Binder design against a DUF1934 domain-containing protein

The target is a DUF1934 domain-containing protein from Paenibacillus.

Target sequence: MHKPEAAPAPRPPVKVAVTVESRGGGQRTAYRTQGDWYDKGDRSFIRYAEPAKEYGRTTTIVNIGPASVKILRQGDIRSDMTFVQGELRIGYYETAQGRMELAVRTRSVRDTWSSARTGSAARVRRGAVELAYDLEVAGERAGTYHVKLTIQEELSS

Starting minibinder: ENKKFRDFIRFLGNPISGKPSSNSISKKFYDREEFAKFMKALLEYAKRKARGEDVSPDEFFPE

Folding the sequences together gives this model.
């Protein structure tokens, strides 16, 4: 005997620890912060506030799809970079001073994202995204970059 | 080669901002006034290059 079920409510985001590591252009950046993971099945969105206040209020959204990653920043810094393996994509970096085009040639996109929606074996959800790309600004090569973003579900009390 | 120009475009290439490096050159790019100056210079350089002008970074990023 079947019981009718109400349509499921939208799921709240999962609280995650976000670790970001970036290497390129002779610089290395690493930080850890907290964010929200919106798991949409074949796509994930990671949202976190920029930890550095020098940029004012800026929020980063990482959109991880089956064949692409997009990193969007909103607020006092507005930027949009799309990463598709083997492709050149034009993005931008925009501030109060204006908008600069960023030419992004993606060498590799690798994600090891595990979903807890199936296979109840995963008790703590984790994921990682690794990007390698070349960047050109104003016709000048800025360098080769490697970025790794790692998330891990935070356990409640 | 112009070091300020090179350092700045390399700084912009990081798609994820974060805690400043402890090296002193990266710290200046996190200062709002300094960033605005570098960004304005870069935008003007890019505009002139897009118009086909033969310009050098030295004209926009003086040492």
């Amino acid at each position: 005997m079947h019981k009718p079920e109400a349509a499921p409510a939208p799921r709240p985001p999962v609280k995650v620890a976000v670790t970001v590591e970036s290497r390129g252009g002779g610089q290395r950046t690493a930080y850890r912060t907290q964010g929200d993971w919106y798991d949409k099945g074949d796509r994930s969105f990671i949202r976190y506030a920029e930890p550095a206040k020098e940029y004012g209020r800026t929020t980063t959204i990482v959109n991880i799809g089956p064949a692409s990653v997009k990193i969007l920043r909103q607020g006092d810094i507005r930027s949009d970079m799309t990463f598709v393996q083997g492709e050149l994509r034009i993005g931008y970096y925009e501030t109060a001073q204006g908008r600069m085009e960023l030419a992004v040639r993606t060498r590799s996109v690798r994600d090891t994202w595990s979903s807890a929606r199936t296979g109840s074996a995963a008790r703590v959800r984790r994921g990682a995204v690794e990007l390698a790309y070349d960047l050109e600004v104003a016709g000048e090569r800025a360098g080769t970059y490697h970025v790794k973003l790692t998330i891990q579900e935070e356990l409640s009390s | 080669e112009n070091k300020k120009f090179r350092d700045f475009i390399r700084f912009l290439g990081n798609p994820i901002s974060g805690k400043p490096s402890s090296n002193s050159i990266s710290k200046k790019f996190y200062d709002r006034e300094e960033f605005a100056k570098f960004m304005k210079a870069l935008l003007e350089y890019a505009k002139r290059k897009a118009r086909g002008e033969d310009v050098s970074p030295d004209e926009f990023f003086p040492e």

All structures and binding outcomes here are computed, not measured.

1. G18S, P20Y and F29L together are predicted to be beneficial relative to the starting binder. All three sit in the binder's central loop. G18 only grazes the target, whereas S18 hydrogen-bonds to target E50 through both backbone and side chain. Positions 20 and 29 have no stable target contact before or after, so the serine is a plausible contributor, though it is not tested alone. This mutant becomes the incumbent, the design on which further changes are made.

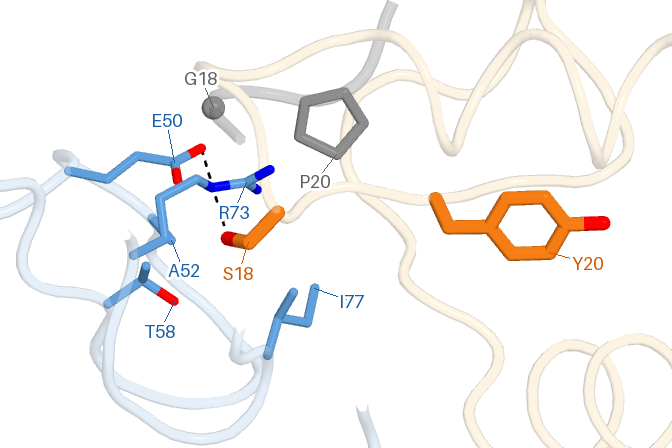
G18S and P20Y with target E50, A52 and R73, showing old side chains in gray, new ones in orange and target residues in blue. The close-ups each come from a single predicted structure, whose polar contacts are dashed; the discussion ignores those that don't recur across predictions.

2. With P15E, S17N and Y30S, the design is expected to be a much weaker binder, and the incumbent stays. In the incumbent's loop, P15 nestles against target I71, M81 and V147, S17 meets target T29, and Y30 rests on target Y55. The mutant cannot be placed reliably. Putting a charge in proline's nonpolar site is a likely cost.

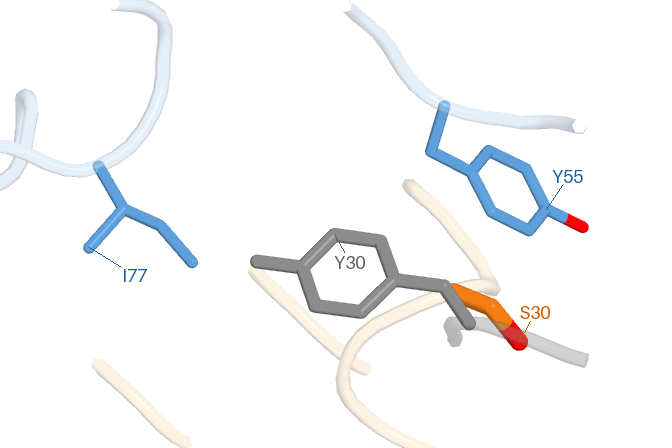
Y30S with target Y55 and I77, overlaid on the incumbent's pose.

3. I9L and L42F, in the first and second helices respectively, are predicted to be deleterious and are dropped. Both keep their target neighbors and reach target E140 as well. However, binder R10 loses its hold on target A142, and binder N14 its hydrogen bond to target T29. The extra packing may come at the expense of polar contacts elsewhere.

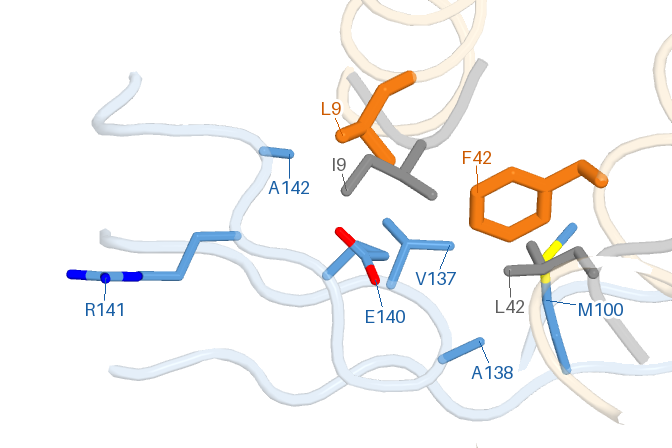
I9L and L42F with target M100, V137, E140 and A142.

4. The S17T and F35H mutant is predicted to bind more tightly and becomes the incumbent. T17 preserves serine's contacts with target T29 and R73. In the second helix, F35 lies against target Y93 and T95, while H35 touches target Y55 and Y93 and hydrogen-bonds to the latter. A ring with polar atoms may suit these tyrosines better, although the two changes cannot be separated.

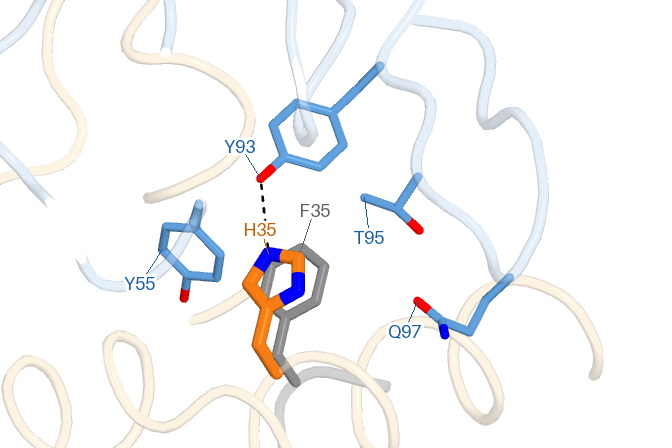
F35H with target Y55, Y93 and T95.

5. P15A, A36T and A46F are predicted to be highly damaging, so none is kept. Alanine gives up proline's nonpolar packing and backbone hydrogen bond to target R73. The binder shifts, and its R10 and G13 lose backbone bonds to target Y145 and Y133. In the second helix, T36 gains a hydrogen bond to target Q97 and F46 reaches target A138 and E140, apparently without making up the loss.

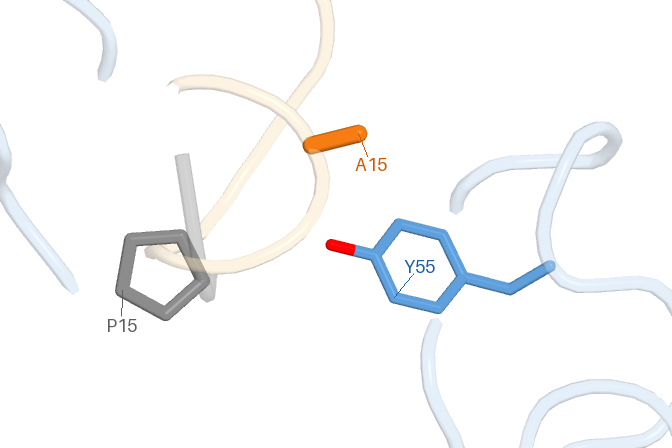
P15A with target Y55, the old binder overlaid on the new pose.

6. Combining P15I with A46D is expected to give a far weaker binder, and the incumbent stands. No reliable complex emerges. Isoleucine is nonpolar but lacks the ring that restrains proline's backbone, so shape may matter at position 15. Aspartate could also be responsible, since it brings a charge to where binder A46 touches target M100.

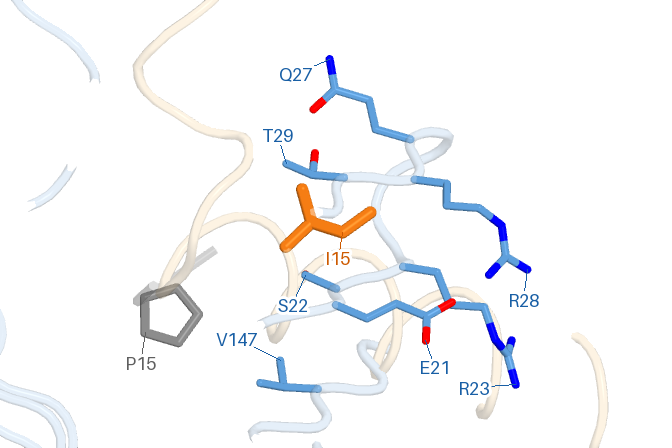
P15I with target S22, T29 and V147, overlaid on the incumbent's pose.

7. F5L, T17I and K49R are predicted to be strongly deleterious and are discarded. In the incumbent, F5 leans on target E140, K49 forms a salt bridge with it, and T17 contacts target T29 and R73. The mutant's placement is too uncertain to show whether the lost ring, the lost hydroxyl or the bulkier cation matters most.

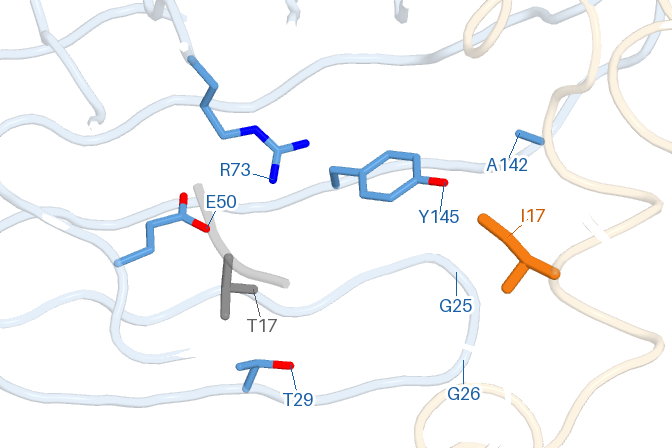
T17I with target T29, E50 and R73, overlaid on the incumbent's pose.

8. A mutant carrying I9L, Y20I and H35F is predicted to bind much more weakly and is set aside. L9 keeps isoleucine's partners, and position 20 has no stable contact either way. Restoring F35 removes both packing and hydrogen bonding with target Y93, while binder L42 leaves target V137. This fits a useful role for histidine, without isolating it.

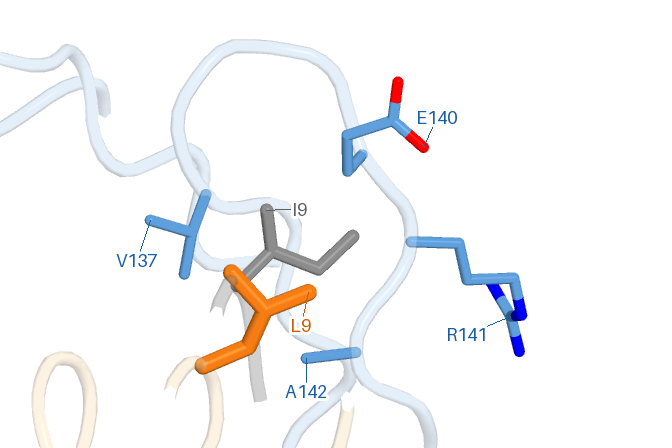
I9L with target V137, E140 and A142.

9. E1M with I16F is predicted to be advantageous, making this the new incumbent. Position 1 has no lasting target contact in either form. In the loop, I16 touches target V20, S22 and I71 and makes a backbone hydrogen bond to target Y31. F16 trades that bond and the S22 contact for packing across target V20, Y31, I71, V147 and L149. The larger ring probably fills this hydrophobic pocket more completely.

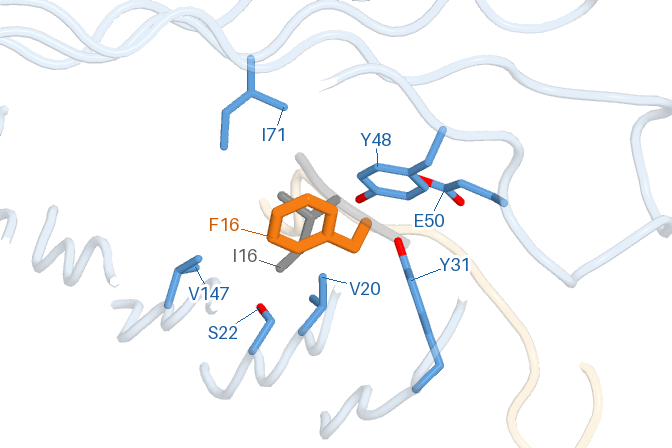
I16F with target V20, Y31, I71 and V147.

10. I9L and S56D are expected to yield a weaker binder, so the incumbent remains. L9 touches target V137, E140 and A142 just as isoleucine does, and position 56 has no stable contact before or after. Binder R32 stops packing against target Y55, but the contacts offer little explanation beyond that.

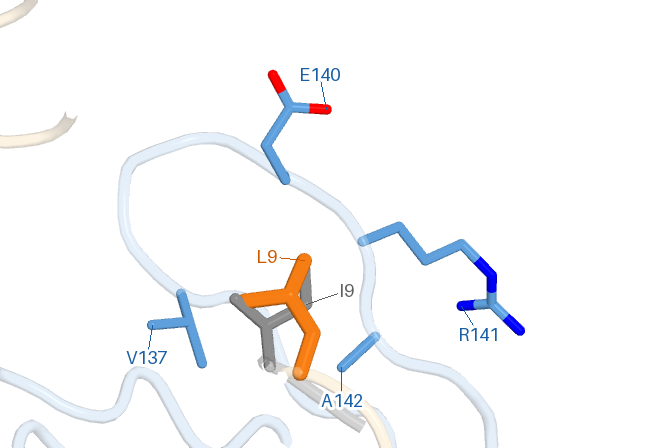
I9L with target V137, E140, R141 and A142.

11. D7E and A36K are predicted to be neutral and are not adopted. Position 7, in the first helix, has no persistent target partner with either acid, and K36 lies against target Q97 as alanine does. Binder R32 loses a hydrogen bond to the backbone of target E54. Position 36 seems to have room for a longer side chain.

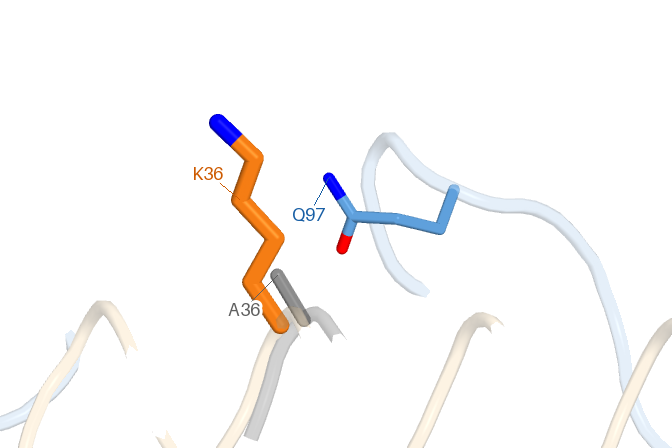
A36K with target Q97.

12. For I9D plus F16Y, the prediction is much weaker binding, and neither is carried forward. With no dependable structure for the mutant, two explanations are plausible. Aspartate replaces a nonpolar contact beside target V137 and E140, risking charge repulsion, and tyrosine brings a hydroxyl into the largely hydrophobic pocket that holds binder F16.

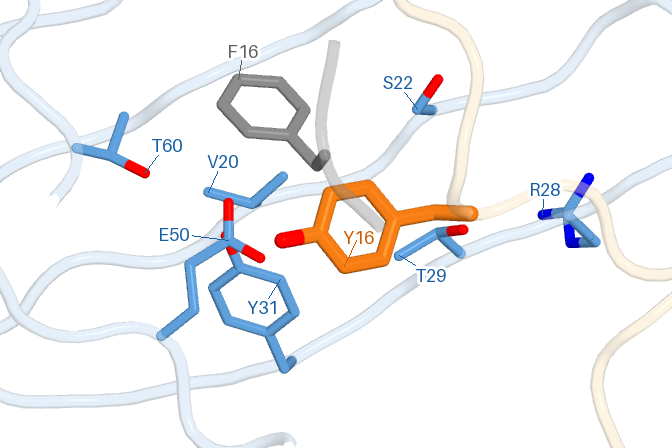
F16Y with target V20, S22 and Y31, overlaid on the incumbent's pose.

13. G13E and R32K are predicted to be severely damaging, leaving the incumbent in place. G13 ends the first helix with a backbone hydrogen bond to target Y133, where a side chain may not fit. R32 forms a salt bridge with target D76 and also engages target E54 and Y55, a network lysine may not reproduce. Both ideas are inferences, as the mutant has no trustworthy pose.

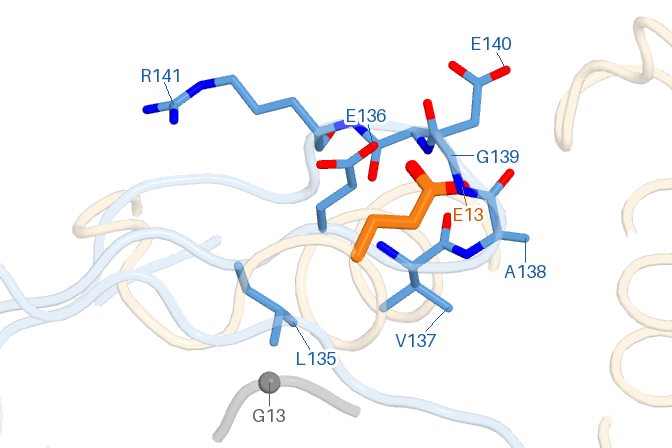
G13E with target L135, V137 and E140, overlaid on the incumbent's pose.

14. The L12Y and Y30E mutant is expected to be a much weaker binder and is dropped. In the first helix, L12 sits against target Y93, but Y12 meets target Y55 instead. Position 30 only skims the target in either form. Binder A36, L42 and Y45 also lose packing, suggesting that the changes disturb the seating of the second helix.

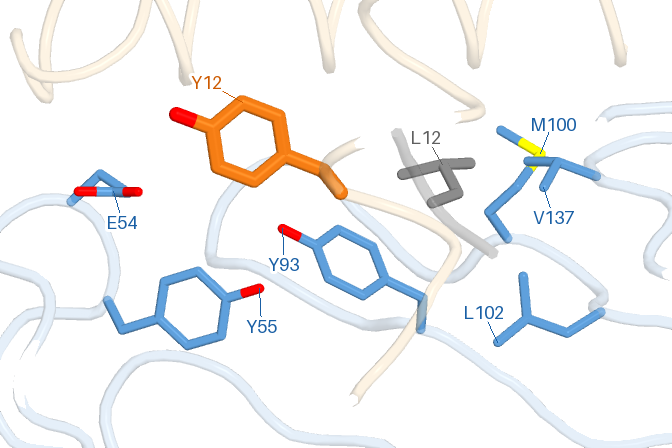
L12Y with target Y55, Y93 and M100.

15. R10E, K40F and Y45R are predicted to be strongly deleterious, and the incumbent holds. R10 touches target G25 and hydrogen-bonds to target A142 and Y145, whereas E10 only contacts target G24. F40 loses lysine's contact with target Q97. R45 forms a salt bridge with target E140 in place of tyrosine's hydrogen bond, which apparently cannot offset the losses.

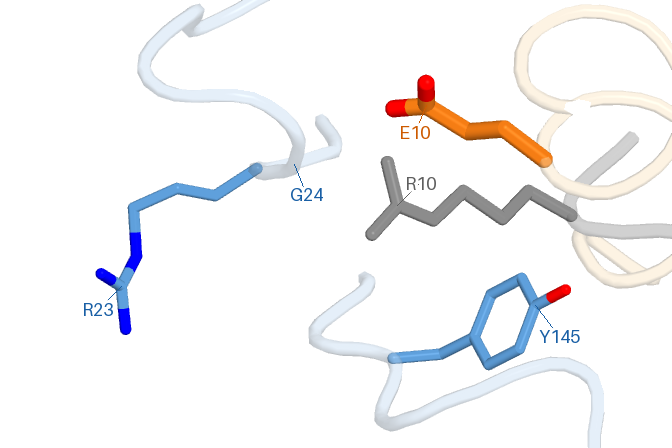
R10E with target R23, G24 and Y145, the old binder overlaid on the new pose.

16. With D31H, M39T and L43S, the design is predicted to bind more weakly and is not retained. Loop position 31 remains marginal. In the second helix, T39 loses methionine's contact with target Y93, and S43 gives up target Q97 and M100 while hydrogen-bonding to the backbone of target R99. Short polar side chains probably cover this surface less well.

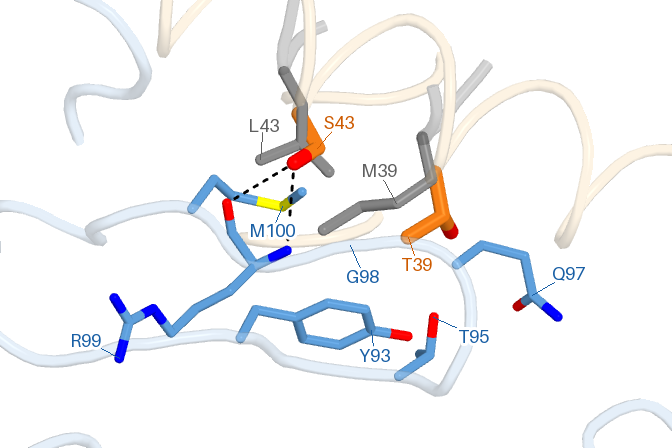
M39T and L43S with target Y93, Q97, R99 and M100.

17. F5Y and A36G are predicted to be deleterious, so both are left behind. Y5 keeps the packing against target E140 and adds a hydrogen bond to it, but G36 almost loses touch with target Q97. Glycine also tends to destabilize helices, which may outweigh the new bond.

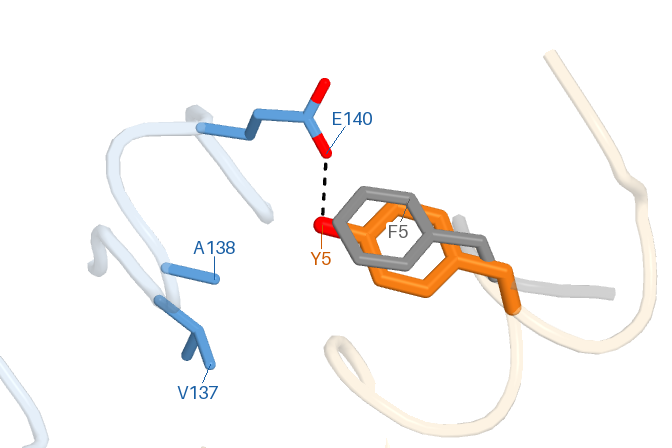
F5Y with target V137, A138 and E140.

18. L42Y with L43T is expected to make a far weaker binder, and the incumbent is unchanged. Y42 retains target M100 and V137 and hydrogen-bonds to the latter's backbone. T43, however, only brushes the target stretch from Q97 to M100 that leucine covers, and binder A46 loses target M100. Poorer packing along the second helix is a reasonable explanation.

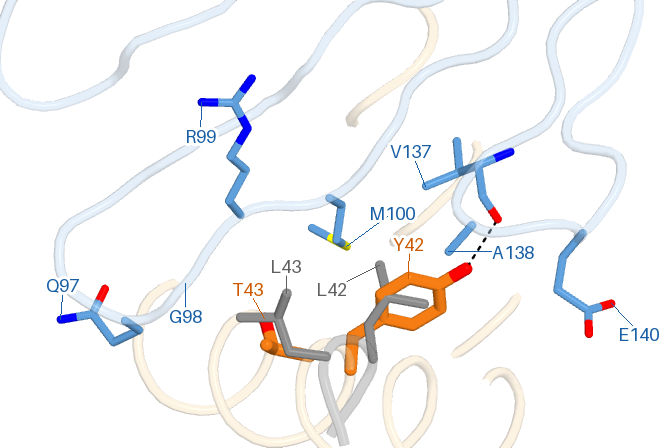
L42Y and L43T with target Q97, M100 and V137.

19. F11Y and K28V are predicted to be tolerated, with no clear gain, so the incumbent stays. In the first helix, F11 makes only glancing contact, while Y11 packs against and hydrogen-bonds to target Y93. In the loop, V28 loses lysine's contact with target E54. The effects may cancel, or both may be small.

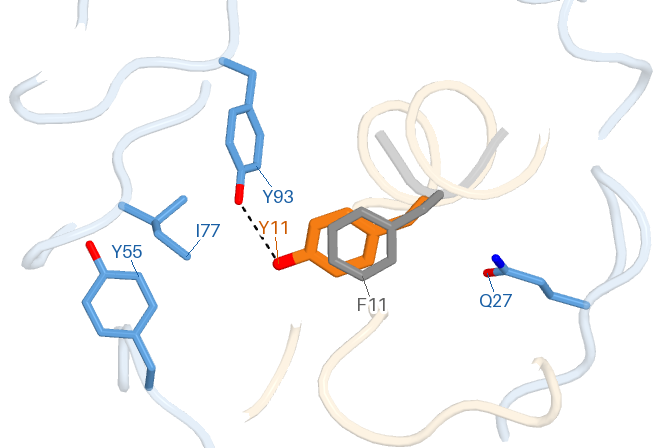
F11Y with target Q27, Y55 and Y93.

The best design overall is mutant 9, which carries E1M, I16F, S17T, G18S, P20Y, F29L and F35H. It is predicted to bind far more tightly than the starting binder, and its interface is modelled with confidence.

Final sequence: MNKKFRDFIRFLGNPFTSKYSSNSISKKLYDREEHAKFMKALLEYAKRKARGEDVSPDEFFPE

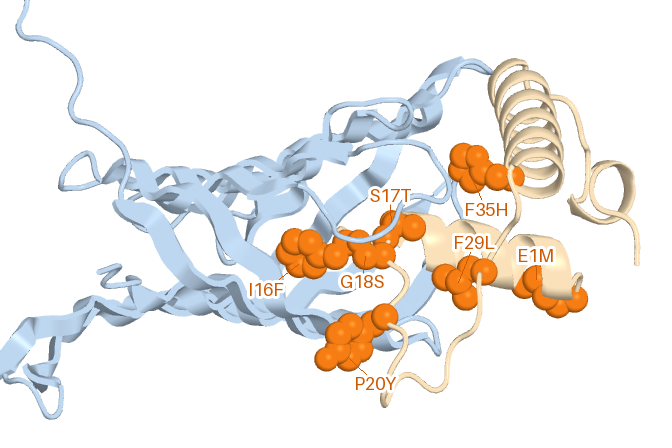
The whole final complex, with the target pale blue, the binder pale orange and side chains that differ from the start as orange spheres.

The predictions favor a binder whose loop fills the hydrophobic site on the target's strands, with proline at 15 against target I71, M81 and V147, and phenylalanine at 16 reaching target V20, Y31 and L149. Small polar residues flank this pair: binder N14 hydrogen-bonds to target S22 and T29, T17 to target R73, and S18 to target E50.

In the first helix, the favored pattern is isoleucine at 9, arginine at 10, leucine at 12 and glycine at 13. In the second, it is arginine at 32 for target D76, histidine at 35 for target Y93, and nonpolar M39, L42, L43 and A46 over the target surface from Y93 to M100. Binder F5, Y45 and K49 surround target E140.

Because every mutant combines changes, advice on single positions remains an inference. Still, the predictions argue against replacing binder P15 or G13, placing acids at nonpolar contacts, enlarging L12 or L42 to aromatics, or making L43 small and polar. Even the conservative I9L appears only in mutants predicted to bind more weakly. Binder positions 7, 11 and 28 look more forgiving, but a new hydrogen bond seldom appears to repay lost packing.